The target is a DUF4352 domain-containing protein from Streptomyces, possibly just one domain of it. Its binding site consists mostly of loops, where aromatic and greasy side chains lie among small polar ones.

Target sequence: MRTHHTAAILATAATLALTACGPADIKTKPDAATPTSATAADAPAASSSAPAAQTATIGSTLTLKGTGDGEQIAVTVKKWVDPAVSKNEYVKPTDGSRYVAAQLELVNTGTAPYDDSPSNGAKVADAEGQQFNSTLTMGITAGPELPSGVKIAPGGKALGYIVFEVPKDSKVALLHFGLNSGFAEQTGQWTIQ

The starting design, a 63-residue helical minibinder: MISGREILEDLRRYGYSNADETLREIIAALEEDPDDEDAKEALAELRRQVAEARDYYARRAGR

The predicted pose of the binder on its target:
Amino acid sequence: MRTHHTAAILATAATLALTACGPADIKTKPDAATPTSATAADAPAASSSAPAAQTATIGSTLTLKGTGDGEQIAVTVKKWVDPAVSKNEYVKPTDGSRYVAAQLELVNTGTAPYDDSPSNGAKVADAEGQQFNSTLTMGITAGPELPSGVKIAPGGKALGYIVFEVPKDSKVALLHFGLNSGFAEQTGQWTIQ
Amino acid sequence: MISGREILEDLRRYGYSNADETLREIIAALEEDPDDEDAKEALAELRRQVAEARDYYARRAGR
Repeated sequence: MRTHHTAAILATAATLALTACGPADIKTKPDAATPTSATAADAPAASSSAPAAQTATIGSTLTLKGTGDGEQIAVTVKKWVDPAVSKNEYVKPTDGSRYVAAQLELVNTGTAPYDDSPSNGAKVADAEGQQFNSTLTMGITAGPELPSGVKIAPGGKALGYIVFEVPKDSKVALLHFGLNSGFAEQTGQWTIQ
Repeated sequence: MISGREILEDLRRYGYSNADETLREIIAALEEDPDDEDAKEALAELRRQVAEARDYYARRAGR
């Protein structure tokens, strides 16, 4: 896998897109990371942040602040599904892996509209502390997935699953979630039993 | 309908803009021809690009 870098000329363009890790770069590459939440401010380094993490259990709500003025989301992890089962025969875990999923409810308790790709801000961790990002699926049997982009007006909500791929023998212990595709300084953590 | 080859070429040249939409296109190509090797490769490429992006933002958010 590391033996080829096939696109000498494309690599120049891709390298520029990769090196532009700030929000200004969102438009040069069709935002491989967050195609629909194009406006998440990159590291709006809150000059002095509140405690970085809040911790809860499945079913509990954590209220998180986003990077923008008036962005505040009450995040509930309503359900945990392990294993999660894909509805599509072409979308399967890699051999030796399984899908797991968390149902998130995002309620906009702030004053500003909220626009994000929530899967980008979600991670799970196993009992040994190894972390896994969300993965793409095309539906799971447990229920509807969150869209890749959500737009939530003040007082509105979004509900859906985020799916992760983990090794079959991993015991998933924590779910992490941060607003603004993970750029928000506050994160929530939910312990998984 | 866009072919698996066209999807793969677009991914390699431009990357994805809407992962769900691109995934849907890839799956449609595979449903029409399960042996479409370009569509299979496009699926792998889309997954790779999404994984790279998520890893990148995770590292940048810092620990």

Every structure and outcome here comes from computer prediction, and none has been confirmed by experiment. Each step alters the current lead, initially the starting design, and is compared with it. Swapped residues are the binder's, and the partners they touch are the target's.

What happens with lysine in place of Arg24, tryptophan in place of Leu30, methionine in place of Glu31 and isoleucine in place of Leu46? Arg24 rests on Met138 and Leu46 on Leu136. Leu30 lies against Tyr90 and hydrogen-bonds to it through the backbone, while Glu31 grazes Asn88 and Tyr90.

Result: A large predicted loss, with no reliable placement of the binder. Tryptophan may crowd Tyr90, but no swap can be singled out.

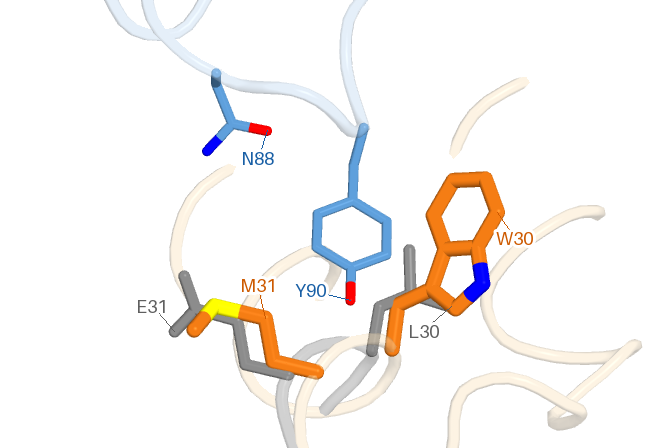
Tryptophan in place of Leu30 and methionine in place of Glu31 near Asn88 and Tyr90, with old side chains gray, new ones orange and target residues blue. These views use one predicted model apiece and draw its polar contacts as dashes; the description keeps to bonds found in a majority of the models.

What about alanine in place of Leu30, isoleucine in place of Arg47, lysine in place of Asp55 and tyrosine in place of Arg63? Leu30 meets Tyr90. Arg47 hydrogen-bonds to Tyr99 and the Lys92 backbone, Asp55 bonds to Asn133, and Arg63 sits near the like-charged Lys123.

Result: By the model, this variant is far less likely to bind, and its position is uncertain. Losing hydrogen-bonding side chains may outweigh any relief of repulsion.

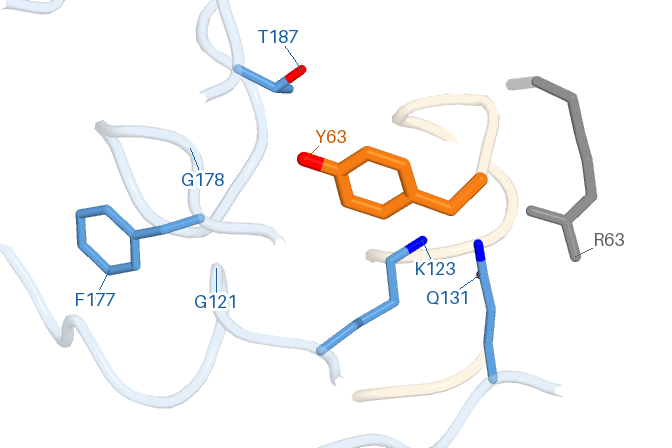
Tyrosine in place of Arg63, overlaid on the earlier pose near Lys123 and Gln131.

Suppose we put tyrosine in place of Asn18, tryptophan in place of both Ile27 and Arg47, and methionine in place of Arg60? Asn18 brushes Ser148, Ile27 touches Tyr90 and Met138, Arg47 bonds to Lys92 and Tyr99, and Arg60 leans on Phe183.

Result: Predicted binding falls sharply, and no dependable complex emerges. The added rings may be too bulky for this surface.

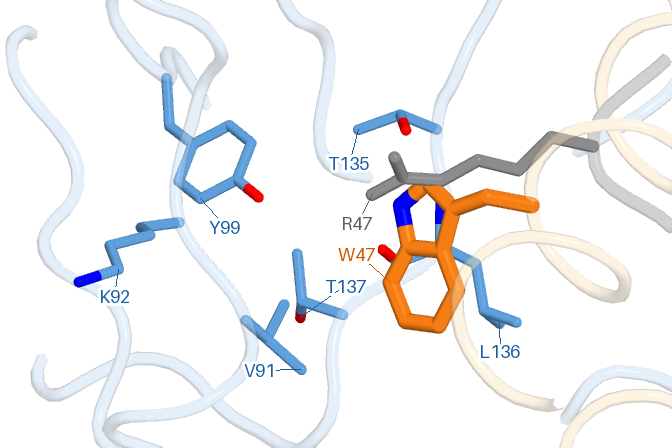
Tryptophan in place of Arg47, near Lys92, Tyr99 and Leu136.

How does phenylalanine in place of Tyr16 fare? This loop residue has no lasting contact with the target.

Result: The prediction is essentially unchanged, and the swap is set aside. Phenylalanine finds no steady partner either. The binder moves, losing Asp20's bond to the Ser148 backbone but also separating its Arg63 from Lys123.

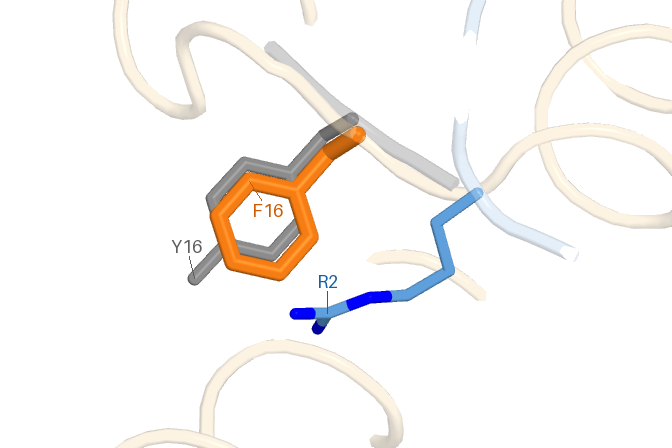
Phenylalanine in place of Tyr16, with the old binder overlaid on the new pose and the target's Arg2 drawn.

What follows from proline in place of Asp20, histidine in place of Leu23, methionine in place of Ile27 and phenylalanine in place of Leu46? Asp20 hydrogen-bonds to Ser148, Leu23 and Ile27 touch Met138, Ile27 also meets Tyr90, and Leu46 contacts Leu136.

Result: The model finds binding much less likely and cannot settle on an arrangement. Proline cannot supply aspartate's bonds, and histidine probably suits Met138 less well than leucine does.

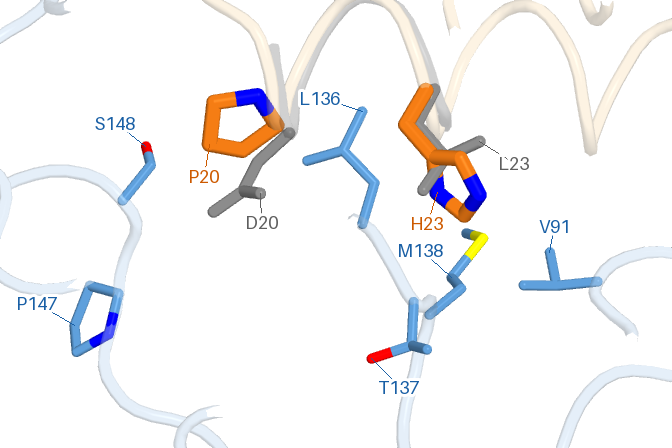
Proline in place of Asp20 and histidine in place of Leu23, overlaid on the earlier pose near Met138 and Ser148.

And glutamate in place of Ala53? This third-helix alanine has no steady target partner.

Result: Binding is about as likely as before, by the model, so the starting design stays. The binder repositions, but glutamate also makes no lasting contact, which may explain the indifference.

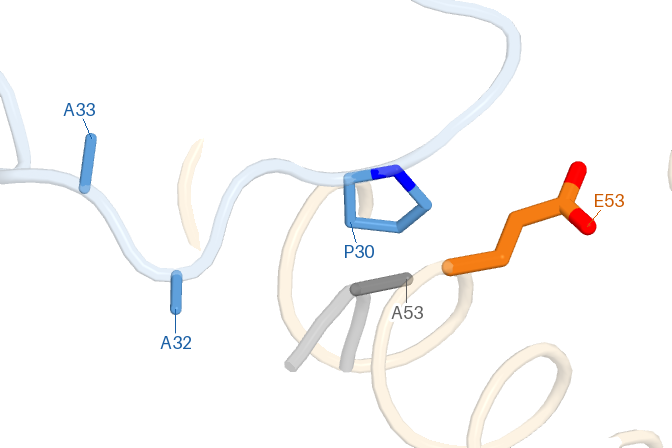
Glutamate in place of Ala53, with the target's Pro30, Ala32 and Ala33.

What does proline in place of Ala19 do? The alanine begins the second helix and touches Leu136.

Result: A predicted gain, and this variant becomes the current lead. The binder shifts, with proline touching Ser148 as well as Leu136. Proline is well tolerated at the start of a helix, and its rigid ring may steady this end against the target.

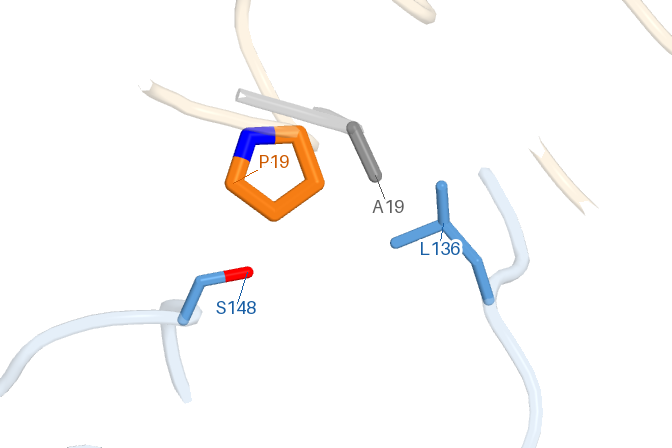
Proline in place of Ala19, beside Leu136 and Ser148.

Now, what of phenylalanine in place of Tyr16, serine in place of Ile27, glutamate in place of Ala53 and serine in place of Ala58? Tyr16 and Ala53 have no steady partners. Ile27 lies against Asn88, Tyr90 and Met138, and Ala58 grazes Lys123 and Asn133.

Result: The model rates this design far more likely to bind, and all four swaps enter the current lead. Ser58 hydrogen-bonds to Lys123, Ser27 only brushes Met138, Glu53 skims Asn120, and Phe16 remains free. As the binder resettles, its Lys40 and Leu43 reach Tyr90, and Leu43 also meets Met138. Among the contacts lost are Arg24's with Met138 and Leu30's backbone bond to Tyr90.

A smaller residue at 27 may let the third helix move in. The swaps at 16 and 53 were neutral alone in the starting design, which points toward the serines without proving either responsible.

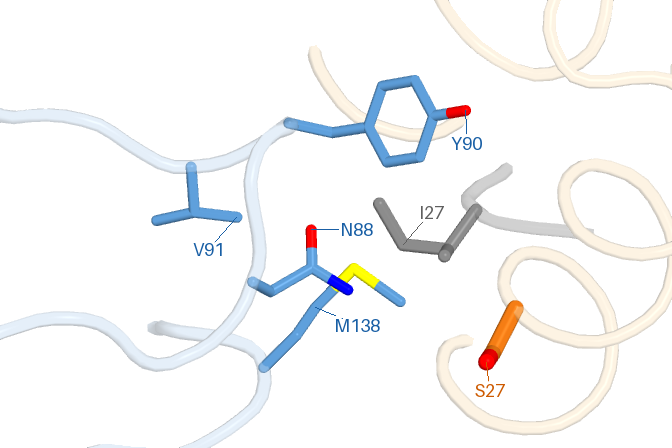
Serine in place of Ile27, near Asn88, Tyr90 and Met138.

Where do we land with isoleucine in place of Leu30, glutamate in place of Lys40, alanine in place of Leu46 and serine in place of Tyr57? Leu30 and Lys40 contact Tyr90, Leu46 meets Leu136, and Tyr57 rests against Asn120 and Phe183.

Result: The predicted loss is large, and the binder has no trustworthy position. The smaller residues at 46 and 57 plausibly give up too much nonpolar contact.

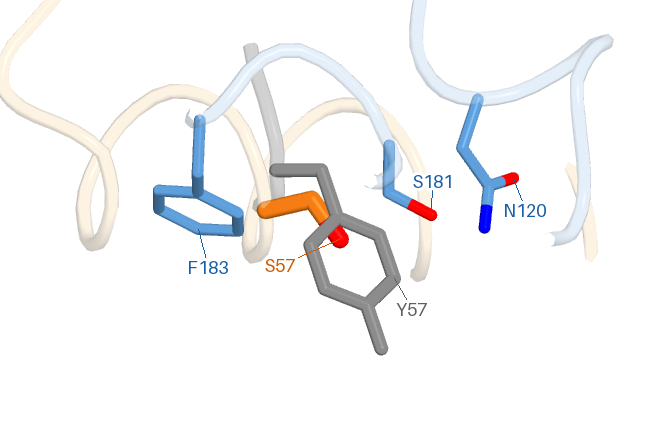
Serine in place of Tyr57, overlaid on the earlier pose near Asn120 and Phe183.

What if we use phenylalanine in place of Asp20, arginine in place of Lys40, glutamine in place of Arg54 and histidine in place of Tyr57? Asp20 bonds to Ser148 and Lys40 touches Tyr90. Arg54 bonds to Ser134 and touches Asn120, while Tyr57 contacts Asn120 and Phe183.

Result: Binding becomes far less likely, by the model. Phe20 touches Leu136 and Ser148 without hydrogen bonds, and Arg40 has no steady partner. Gln54 keeps the Ser134 bonds and His57 keeps Phe183, but both leave Asn120. The binder's Leu43 also loses Tyr90 and Met138, so the cost may be widely spread.

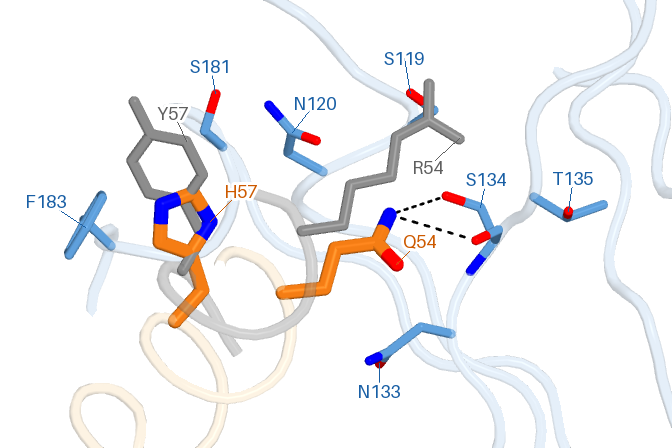
Glutamine in place of Arg54 and histidine in place of Tyr57, near Asn120, Ser134 and Phe183.

How about valine in place of Leu46, methionine in place of Arg47, histidine in place of Arg54 and tyrosine in place of Ala61? Leu46 touches Leu136. Arg47 now bonds to Tyr99, Thr135 and the Leu136 backbone, Arg54 bonds to Ser134, and Ala61 sits against Gly182 and Phe183.

Result: Together they bring a steep predicted loss. His54 bonds to Ser119, Asn120 and Ser134, and Tyr61 to the Asn120 backbone. Yet Val46 loses Leu136, Tyr61 leaves Phe183, and Met47 touches Leu136 without hydrogen bonding. The new bonds apparently cannot compensate.

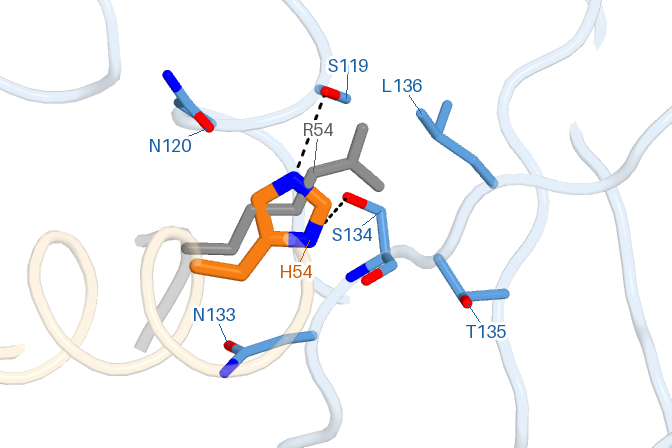
Histidine in place of Arg54, near Ser119, Asn120 and Ser134.

What comes of phenylalanine in place of both Asp20 and Leu30, arginine in place of Pro34 and aspartate in place of Arg47? Asp20 bonds to Ser148, Leu30 contacts Tyr90, and Pro34 grazes that ring from a loop. Arg47 bonds to Tyr99, Thr135 and Leu136.

Result: This variant is much less likely to bind, by the model, and cannot be placed with confidence. Phenylalanine cannot bond as Asp20 does, and aspartate lacks arginine's reach and hydrogen-bond donors.

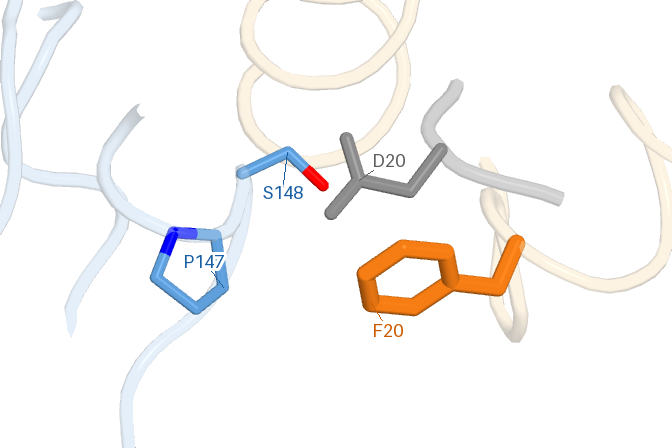
Phenylalanine in place of Asp20, overlaid on the earlier pose beside Pro147 and Ser148.

What changes with isoleucine in place of Leu23, tyrosine in place of Leu43, glutamate in place of Arg54 and lysine in place of Arg60? Leu23 touches Leu136 and Met138, Leu43 touches Tyr90 and Met138, Arg54 bonds to Ser134, and Arg60 meets Phe183.

Result: The model predicts a large loss. Ile23 and Lys60 keep their partners, and Glu54 bonds to Ser119 and Ser134. Tyr43 trades Tyr90 for Val91 and bonds to the Leu136 backbone, while the binder's unaltered Arg47 loses its hydrogen bonds. Tyrosine may be displacing it.

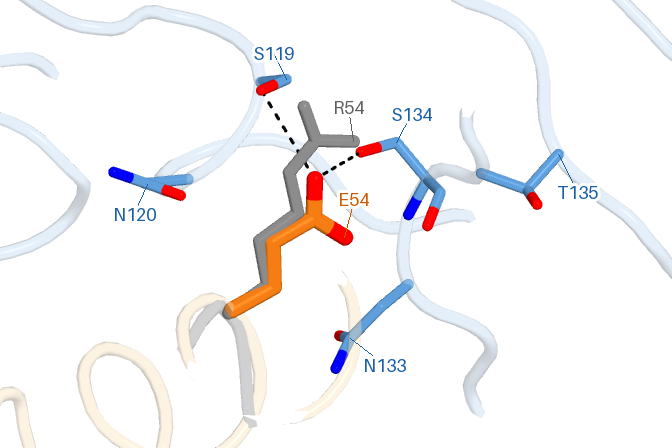
Glutamate in place of Arg54 near Ser119 and Ser134, with the old binder overlaid on the new pose.

What does tyrosine in place of Arg47 do alone? The arginine lies along Leu136 and bonds to its backbone, Tyr99 and Thr135.

Result: This single swap causes a large predicted loss. Tyrosine keeps the Leu136 interactions but drops Tyr99 and Thr135. The binder shifts, taking its Lys40 off Tyr90 and its Leu43 off Met138. A stiff ring with one hydroxyl probably cannot bridge the partners that arginine's branched tip reaches.

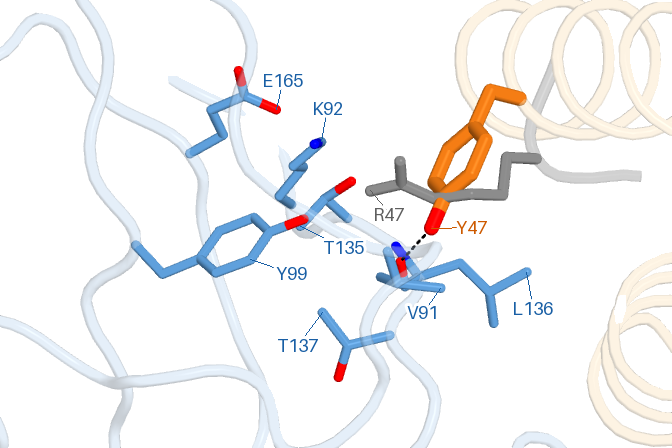
Tyrosine in place of Arg47, near Tyr99, Thr135 and Leu136.

And glycine in place of Pro19? In the current lead, the proline rests against Ser148.

Result: A clear predicted loss. Glycine merely brushes Leu136, and the binder's neighboring Asp20 loses its close fit and backbone bond with Ser148. With proline favored over both alanine and glycine, rigidity and side-chain contact seem useful here.

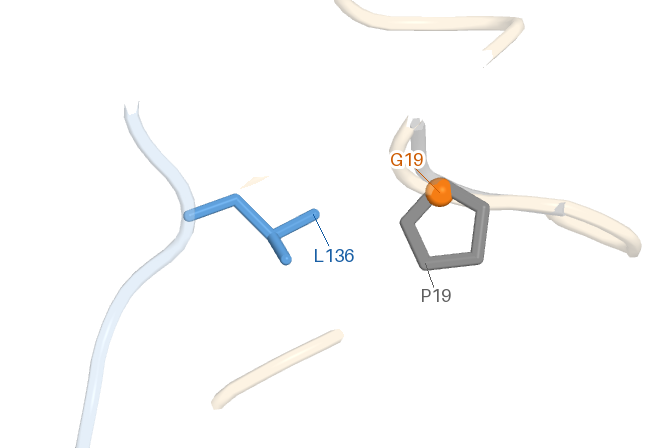
Glycine in place of Pro19 near Leu136, with the old binder overlaid on the new pose.

What should we expect from leucine in place of Ile26, phenylalanine in place of Leu43, asparagine in place of Arg47 and glycine in place of Ala61? Ile26 has no steady partner, Leu43 touches Tyr90 and Met138, Arg47 bonds to Tyr99, Thr135 and Leu136, and Ala61 meets Gly182 and Phe183.

Result: By the model, binding is far less likely. Leu26 reaches Met138, and Phe43 spreads over Val91 and Leu136 through Met138 but leaves Tyr90. Asn47 keeps Thr135 and Leu136 but misses Tyr99, Gly61 loses contact, and the binder's Leu23 comes away from Leu136 and Met138. Any of these losses could contribute.

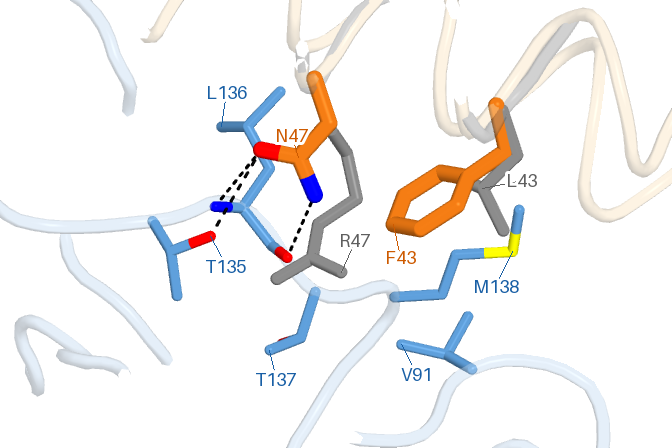
Asparagine in place of Arg47 and phenylalanine in place of Leu43 near Thr135, Leu136 and Met138, with the old binder overlaid on the new pose.

How does arginine in place of Tyr57 fare? The tyrosine lies against Asn120 and Phe183.

Result: Predicted binding drops heavily, leaving no credible placement. A flexible, charged chain is probably a poor substitute for a broad aromatic face beside Phe183.

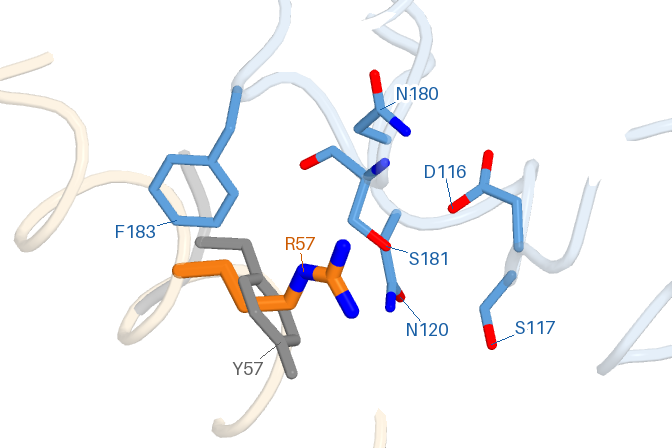
Arginine in place of Tyr57, overlaid on the earlier pose near Asn120 and Phe183.

The best design overall comes from the eighth step and carries Phe16, Pro19, Ser27, Glu53 and Ser58. The model places it confidently and rates it far more likely to bind than the starting design.

Final sequence: MISGREILEDLRRYGFSNPDETLREISAALEEDPDDEDAKEALAELRRQVAEERDYYSRRAGR

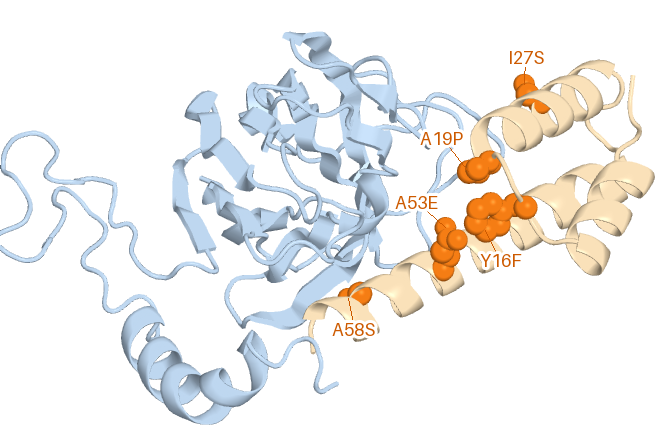
The final complex, with the target pale blue, the binder pale orange and side chains that differ from the start as orange spheres.

So what does this target want? The predictions favor medium-sized greasy side chains over its Tyr90, Leu136 and Met138, supplied by the binder's Leu23, Leu30, Leu43, Leu46 and Val50, with Lys40 also against Tyr90. They favor hydrogen-bonding partners for the polar groups nearby: binder Arg47 for Tyr99, Thr135 and the Leu136 backbone, Asp20 for Ser148, Arg54 for Ser134, and Ser58 for Lys123. Around the target's Phe183, they favor the binder's aromatic Tyr57, flanked by Arg60 and a small Ala61.

Single swaps give the firmest support to proline at binder position 19, arginine at 47 and tyrosine at 57. The other preferences, including serine at 27, rest on modelled contacts and combined swaps. The predictions argue against glycine at 19, tyrosine at 47 and arginine at 57, and more tentatively against shrinking Leu46, putting rings at 43, or seeking new contacts at the expense of Arg47's hydrogen bonds.